Mutations in a minibinder against a PIN domain-containing protein

The target is a PIN domain-containing protein from Cytophagales.

Target sequence: MHYFDIDVIVNAVVEQDPVKHLEAKGLILNAFNNNMFVISTLVIQEVGYTLARLDVSSEEIEQNLAFFNSQNAYPVEYATLKRGIELGALIGFRHINDCVHTAIAEHLNCKTLYTYNKWDFKRIQKHTKLEISIL

Starting binder sequence: LKGMSGAEKKEWRRKNKRRRDMILFLLMLLYFTFRNRIIDTYENTGTVTKGELEQELKDLLAAHEARSKYYAEKYSN

Modelled complex:
């Protein structure tokens, strides 16, 4: 299974950088084609927040969130959050959501977590067996 | 579009293109979701009934109620 950080999903949905847009769309389409796409409720709420900051209409946001929620979105459980807090204690809590994303992907036995966020995930990689693909 | 400045028209076209691209991307993902569920049903049971196909399509389309604006326009009338 492939887990995608918020920045990959948002780049696939909204063109900001043309190179990242094409790359992110290709990765997500490939994950769907191979039935390897997973998503969490944490990603869904972050997509909603980020799309609003990009001035996407509420109607368009609702469409995207309804779609991603229909993909059997993992509701973040306490044990997964506890693991995310453990990672936060190791690398710093300024990036707690990145730590929780890692904990979710670990819990779901994902093959790979995809991100454009080099700084935080390089440090997180040292504390997990999860393969982190920094794009 | 009538009564809009050139800058307003450019911004409208940009947002409309973004909306179209988002809808097309989500429709492509929905297609793969539907296909994968049908393949999964066939592999588990050796058959796919018309009822199972219709139920899977209904379940997938429910997530795009706003995308189904064609019938939402009916409600706005």
């Amino acid at each position: 299974m492939h887990y995608f950080d918020i920045d990959v999903i948002v780049n696939a949905v909204v063109e900001q950088d043309p190179v990242k847009h094409l790359e992110a769309k290709g990765l997500i389409l490939n994950a769907f084609n191979n039935n390897m796409f997973v998503i969490s409720t944490l990603v869904i709420q972050e997509v909603g927040y980020t799309l609003a900051r990009l001035d996407v209409s509420s109607e368009e946001i609702e469409q995207n969130l309804a779609f991603f929620n229909s993909q059997n979105a993992y509701p973040v459980e306490y044990a997964t959050l506890k693991r995310g807090i453990e990672l936060g204690a190791l690398i710093g809590f300024r990036h707690i959501n990145d730590c929780v994303h890692t904990a979710i992907a670990e819990h779901l036995n994902c093959k790979t977590l995809y991100t454009y966020n080099k700084w935080d995930f390089k440090r997180i990689q040292k504390h997990t067996k999860l393969e982190i693909s920094i794009l | 579009l009538k009564g809009m400045s050139g800058a307003e028209k450019k911004e409208w076209r940009r947002k409309n293109k973004r909306r179209r691209d988002m809808i097309l991307f989500l429709l492509m993902l929905l297609y793969f979701t539907f296909r994968n569920r049908i393949i999964d049903t066939y592999e588990n049971t050796g058959t796919v009934t018309k009822g199972e196909l219709e139920q899977e399509l209904k379940d997938l389309l429910a997530a795009h109620e706003a995308r189904s604006k064609y019938y939402a326009e009916k409600y706005s009338n």

All structures and outcomes described here are computed predictions, and none has been tested by experiment.

1. The starting design is the first template, the best design so far, on which each variant is built. The first mutation is N to Y at position 36, where the binder's asparagine hydrogen-bonds to the backbone of target F32 and rests against target N35. This likely makes the binder looser than the template. Y36 touches and hydrogen-bonds to target N35, but the backbone bond is gone, suggesting that the short amide suits this spot better.

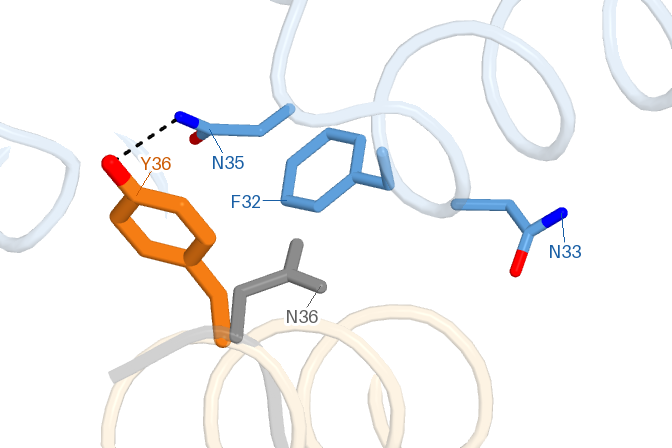
N to Y at position 36, with the old side chain in gray, the new one in orange and target F32, N33 and N35 in blue. These views use one predicted model apiece and draw its polar contacts as dashes; only those that persist from model to model count as bonds in the text.

2. The next mutation is L to Y at position 26, in the binder's first helix, where leucine lies against target N64 and F67. For this variant the predicted affinity improves, and it becomes the template. Y26 stays on F67 and hydrogen-bonds to N64. The binder also shifts, gaining hydrogen bonds to target N35, E60 and Q63 while its R18 lets go of target L54, D55 and V56. The benefit may come from the new placement as much as from the tyrosine's own contacts.

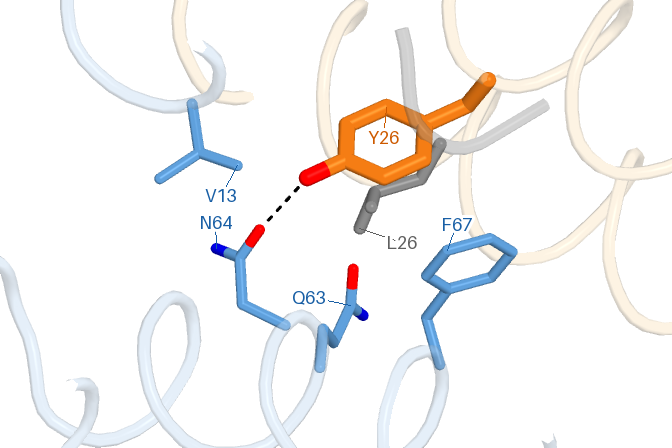
L to Y at position 26, with target V13, Q63, N64 and F67.

3. This variant combines R to E at position 67 with K to R at position 74, both in the second helix. Binder R67 hydrogen-bonds to target Q63 and N64, and binder K74 forms a salt bridge with target E60. Under these mutations the computed affinity moves downward. Neither new residue keeps a steady contact, the binder shifts, and its Y70 leaves target E60. The lost polar contacts are a plausible cause, though neither mutation can be blamed alone.

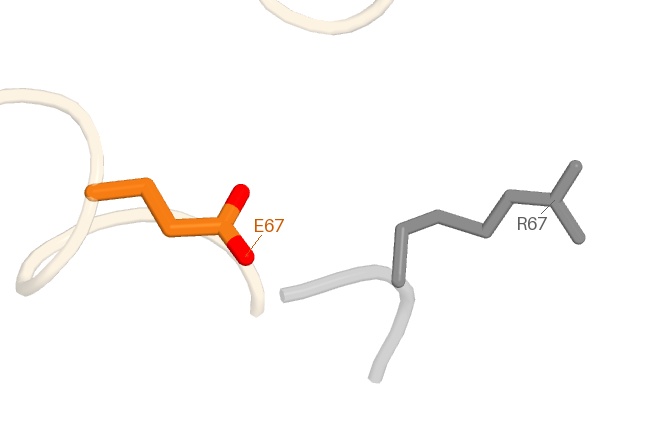
R to E at position 67, with the old binder overlaid on the new pose and no target residue near enough to draw.

4. Next come L to Q at position 30 and F to A at position 34. Binder L30 leans on target F67, while binder F34 has no lasting contact with the target. The pair likely makes a tighter binder, and both are carried forward. Q30 still meets F67, and A34 stays clear of the target. The binder shifts so that its K17 pairs with target E15 and its R18 regains the backbone of target L54 and D55, though some other contacts lapse. Contacts at the mutated sites do not explain the gain, and the two effects cannot be separated.

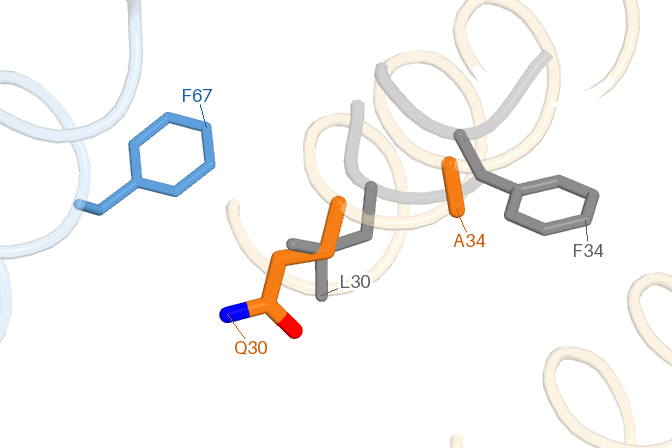
L to Q at position 30 and F to A at position 34, with target F67.

5. The mutation F to G at position 25 removes a ring that sits among target A12, K25, I28 and L29. For this variant the predicted affinity declines sharply, and the binder can no longer be placed reliably on the target. Glycine probably leaves that largely nonpolar patch uncovered, and its flexibility may also weaken the helix.

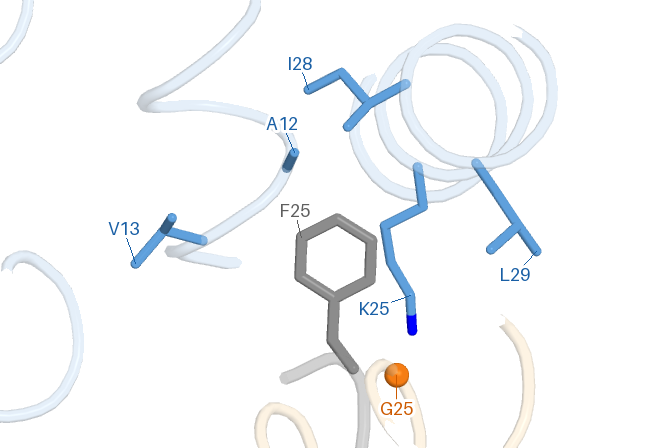
F to G at position 25, with target A12, V13, K25, I28 and L29.

6. With F to W at position 25, a larger aromatic side chain replaces the same ring against target A12, K25, I28 and L29. Under this mutation the modelled affinity moves far downward. W25 touches the same residues, so its contacts do not explain the drop. The bulkier indole may simply fit them less well.

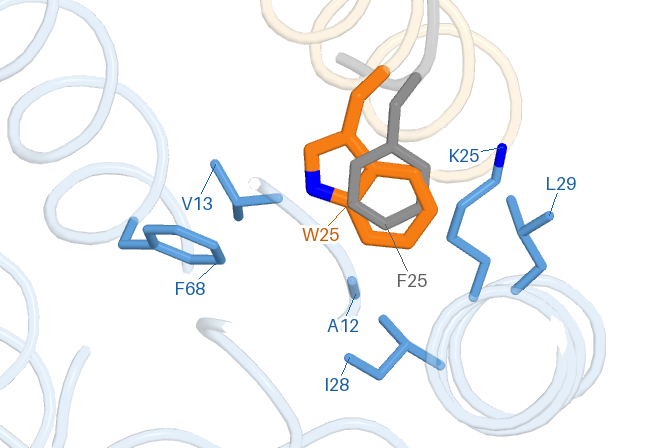
F to W at position 25, with target A12, V13, K25, I28, L29 and F68.

7. This variant pairs K to I at position 15 with L to F at position 29. Binder K15 only grazes target D55, whereas binder L29 nestles among target I28, L29, F32 and F67. Together the mutations likely make the binder much looser than the template. I15 has no stable partner, and F29 keeps target F32 and F67 but trades I28 and L29 for F37, F68 and Q71. Binder R18 also loses its backbone bonds. The larger ring may disturb the seating of the helix, but either mutation could contribute.

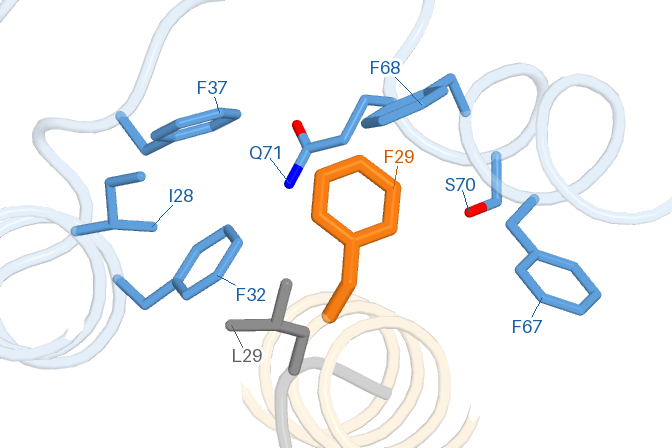
L to F at position 29, with target I28, F32, F37, F67, F68, S70 and Q71.

8. The mutation F to I at position 25 offers target A12, K25, I28 and L29 a branched aliphatic side chain in place of the ring. The expected affinity declines steeply. I25 touches target V13, K25 and L29 but misses A12 and I28, and binder M22 comes away from target V13. Being hydrophobic is apparently not enough here without the ring's reach and shape.

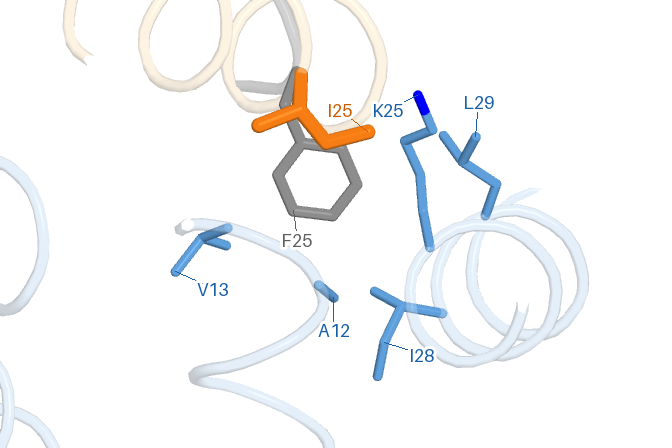
F to I at position 25, with target A12, V13, K25, I28 and L29.

9. Next is F to V at position 25, again replacing the ring that covers target A12, K25, I28 and L29. Under this mutation the predicted affinity moves far downward, and no dependable bound arrangement emerges. Valine is shorter than isoleucine and probably covers even less of the patch.

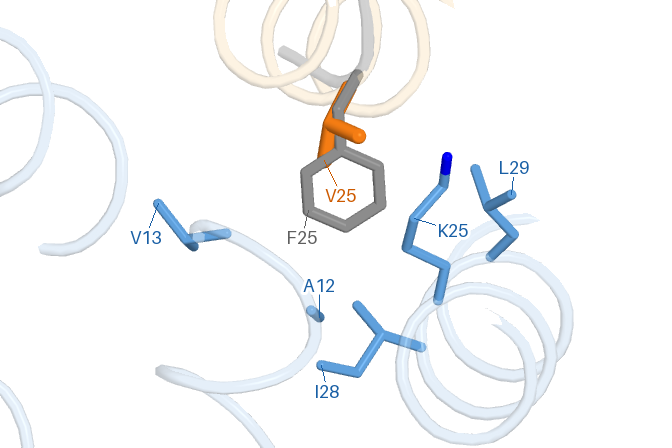
F to V at position 25, overlaid on the earlier design's pose, with target A12, V13, K25, I28 and L29.

10. Here F to I at position 25 is joined by Y to A at position 26. Binder F25 meets target A12, K25, I28 and L29, while binder Y26 touches target V13, N64, F67 and F68 and hydrogen-bonds to N64. These mutations likely make a far looser binder, and its position on the target is uncertain. Shrinking both neighbors presumably strips away much of their packing. Since I25 alone already fares badly, the variant says little about A26.

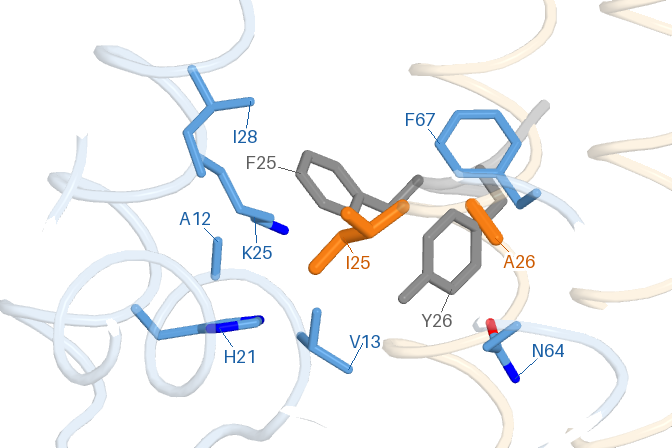
F to I at position 25 and Y to A at position 26, with target A12, V13, H21, K25, I28, N64 and F67.

11. Now L to F at position 29 appears alone, replacing the leucine among target I28, L29, F32 and F67. For this variant the computed affinity declines greatly, with no trustworthy placement of the binder. Phenylalanine is therefore damaging in the predictions even with binder K15 intact, perhaps because the ring is too large for a space bordered by the target's own aromatic residues.

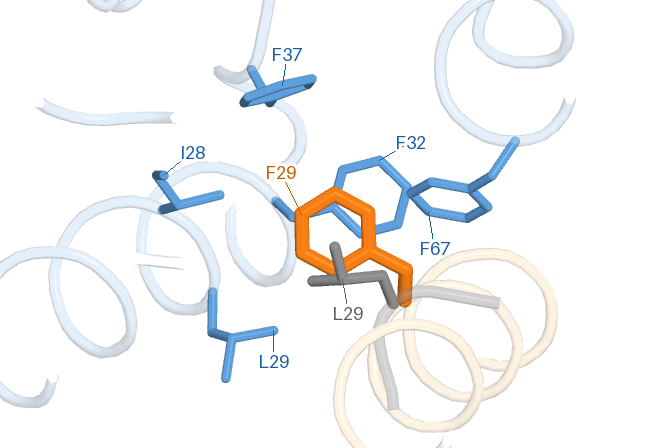
L to F at position 29, with target I28, L29, F32, F37 and F67.

12. The mutation F to W at position 32 enlarges a binder ring that lies across target L29, F32 and N33. Under it, the predicted affinity moves downward. W32 keeps target F32 and N33 but loses L29, and binder R35 gives up its hydrogen bonds to target N33. The extra bulk may unsettle the polar contacts one helical turn away.

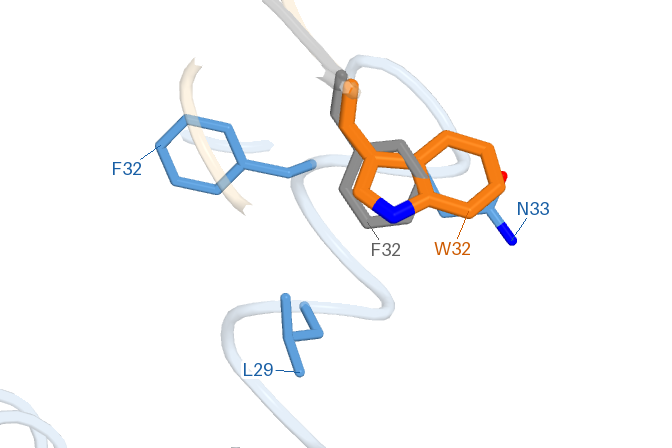
F to W at position 32, with target L29, F32 and N33.

13. With L to Y at position 29, a ring bearing a hydroxyl replaces the leucine that meets target I28, L29, F32 and F67. This likely makes the binder much looser than the template, and the complex is too uncertain for its contacts to be read. Size is a probable cause, as with phenylalanine, and burying a hydroxyl could add to the cost.

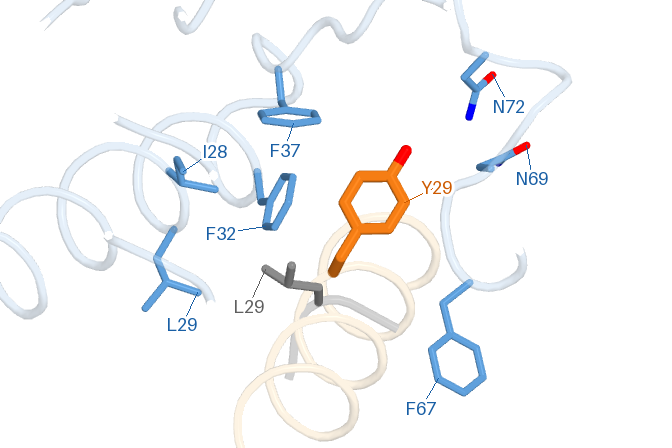
L to Y at position 29, with target I28, L29, F32, F37, F67, N69 and N72.

14. The mutation Y to L at position 26 restores the starting residue, removing a tyrosine that touches target V13, N64, F67 and F68 and hydrogen-bonds to N64. The predicted affinity improves, and this variant becomes the template. L26 rests on target Q63 and F67. Binder K15 gains a salt bridge with target D55, binder M22 reaches target V14, and binder L29 reaches target F68. The opposite swap was favored in variant 2, so the preference here seems to depend on the background, which now includes Q30 and A34.

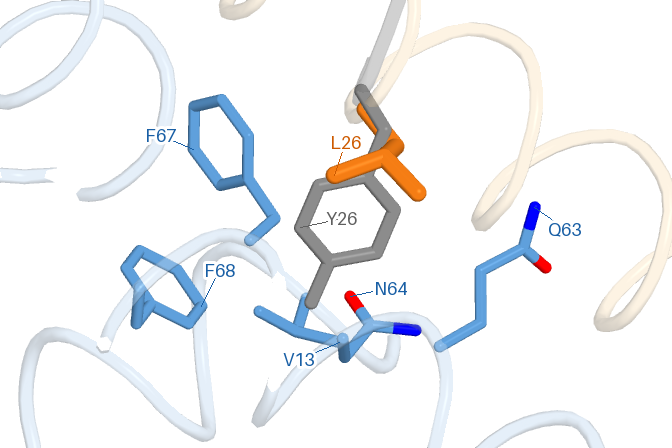
Y to L at position 26, with target V13, Q63, N64, F67 and F68.

15. This variant combines M to Y at position 22 with L to Q at position 26. Binder M22 lies against target V13, V14 and V56, and binder L26 against target Q63 and F67. Under the pair, the modelled affinity moves downward. Y22 keeps only V13 of those valines and bonds to the backbone of target N64, while Q26 retains F67. Binder K15 and R18 lose their links to target L54 and D55. More polar side chains may suit this surface poorly, though their separate effects are unknown.

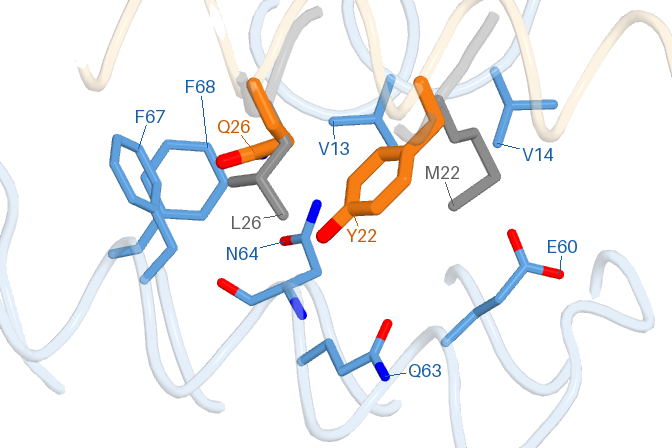
M to Y at position 22 and L to Q at position 26, with target V13, V14, E60, Q63, N64, F67 and F68.

16. Next is L to I at position 29, where the template's leucine touches target I28, F32, F67 and F68. This likely makes a far looser binder. I29 keeps F32 and F67 but loses I28 and F68, and binder L26 leaves target Q63. Leucine and isoleucine are isomers, so shape is the probable cause: branching closer to the backbone puts less bulk at the tip.

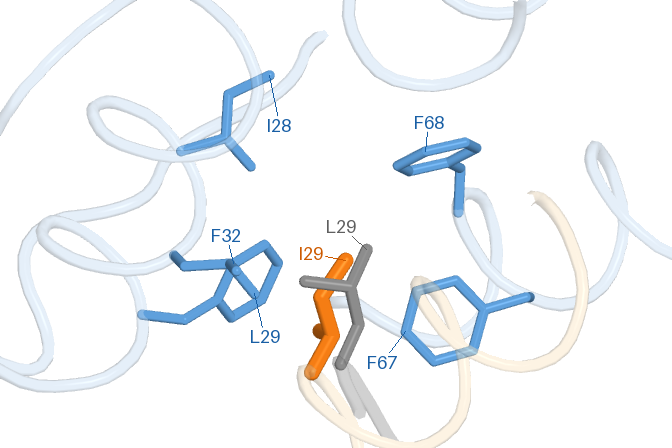
L to I at position 29, with target I28, L29, F32, F67 and F68.

17. The mutation Q to R at position 30 puts a positive charge where glutamine rests on target F67. For this variant the predicted affinity holds about steady, and the template is kept. R30 also lies on F67, with minor exchanges of contacts elsewhere. The aliphatic stem of arginine can probably do the same job as that of glutamine.

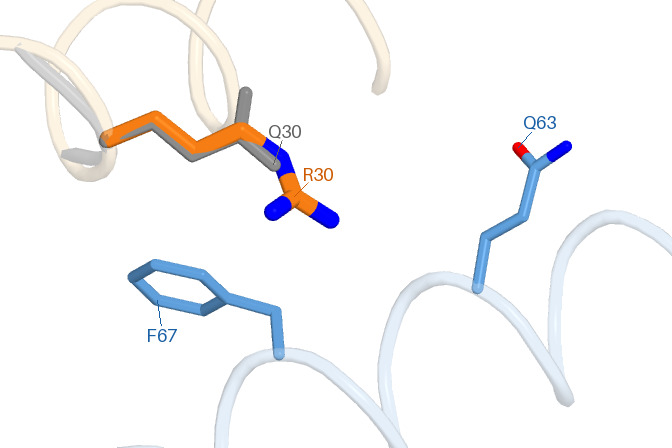
Q to R at position 30, with target Q63 and F67.

18. With Q to I at position 30, a nonpolar side chain replaces the glutamine beside target F67. Under this mutation the computed affinity does not move appreciably, and Q30 stays. I30 keeps the F67 contact, which suggests that this position accepts quite different chemistries.

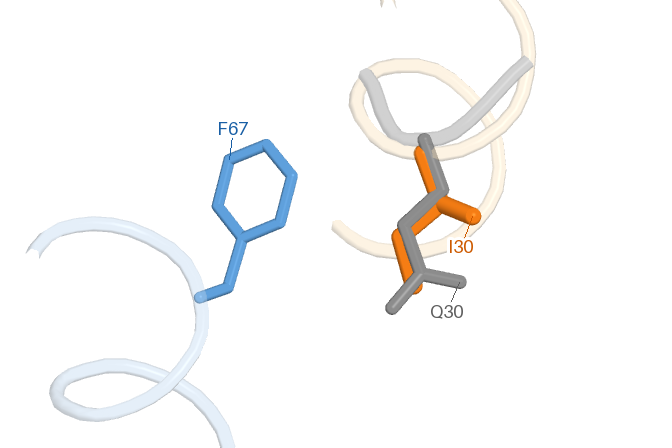
Q to I at position 30, with target F67.

The best design overall is variant 14: LKGMSGAEKKEWRRKNKRRRDMILFLLMLQYFTARNRIIDTYENTGTVTKGELEQELKDLLAAHEARSKYYAEKYSN

It differs from the start only by L to Q at position 30 and F to A at position 34, yet it is predicted to bind far more tightly, with a confidently modelled interface.

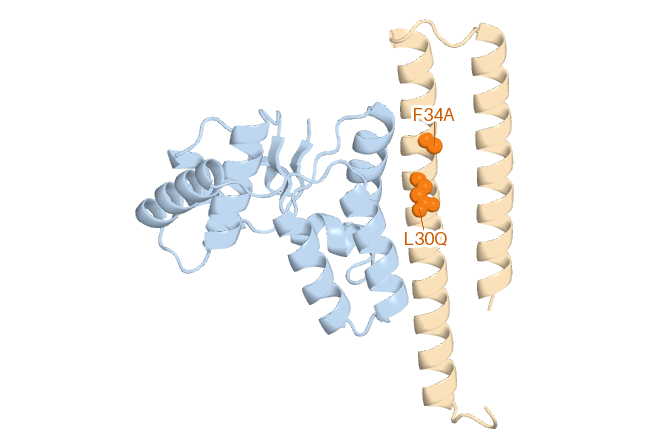
The final complex, with the target in pale blue, the binder in pale orange and the side chains that differ from the start as orange spheres.

The predictions favor a binder whose first helix presents closely fitted hydrophobic side chains to this target. Position 25 calls for phenylalanine against target A12, V13, K25, I28 and L29, and position 29 calls for leucine against target I28, F32, F67 and F68. Every replacement tried at either site carries a large predicted cost. Beside them, phenylalanine is preferred to tryptophan at position 32, and binder M22 covers target V13, V14 and V56. Leucine is favored over tyrosine at position 26 once Q30 and A34 are present, while position 30 takes glutamine, arginine or isoleucine about equally.

Polar contacts flank this core in the favored design. At one end, binder K15, K17 and R19 pair with target D55, E15 and E60, respectively, and binder R18 holds the backbone of target L54 and D55. At the other, binder T33, R35 and N36 hydrogen-bond to target Q71, N33 and the F32 backbone, although most of these polar positions were not varied alone. The predictions argue against shrinking or enlarging binder F25, placing a ring or isoleucine at position 29, adding bulk at positions 32 and 36, and making positions 22 and 26 more polar together.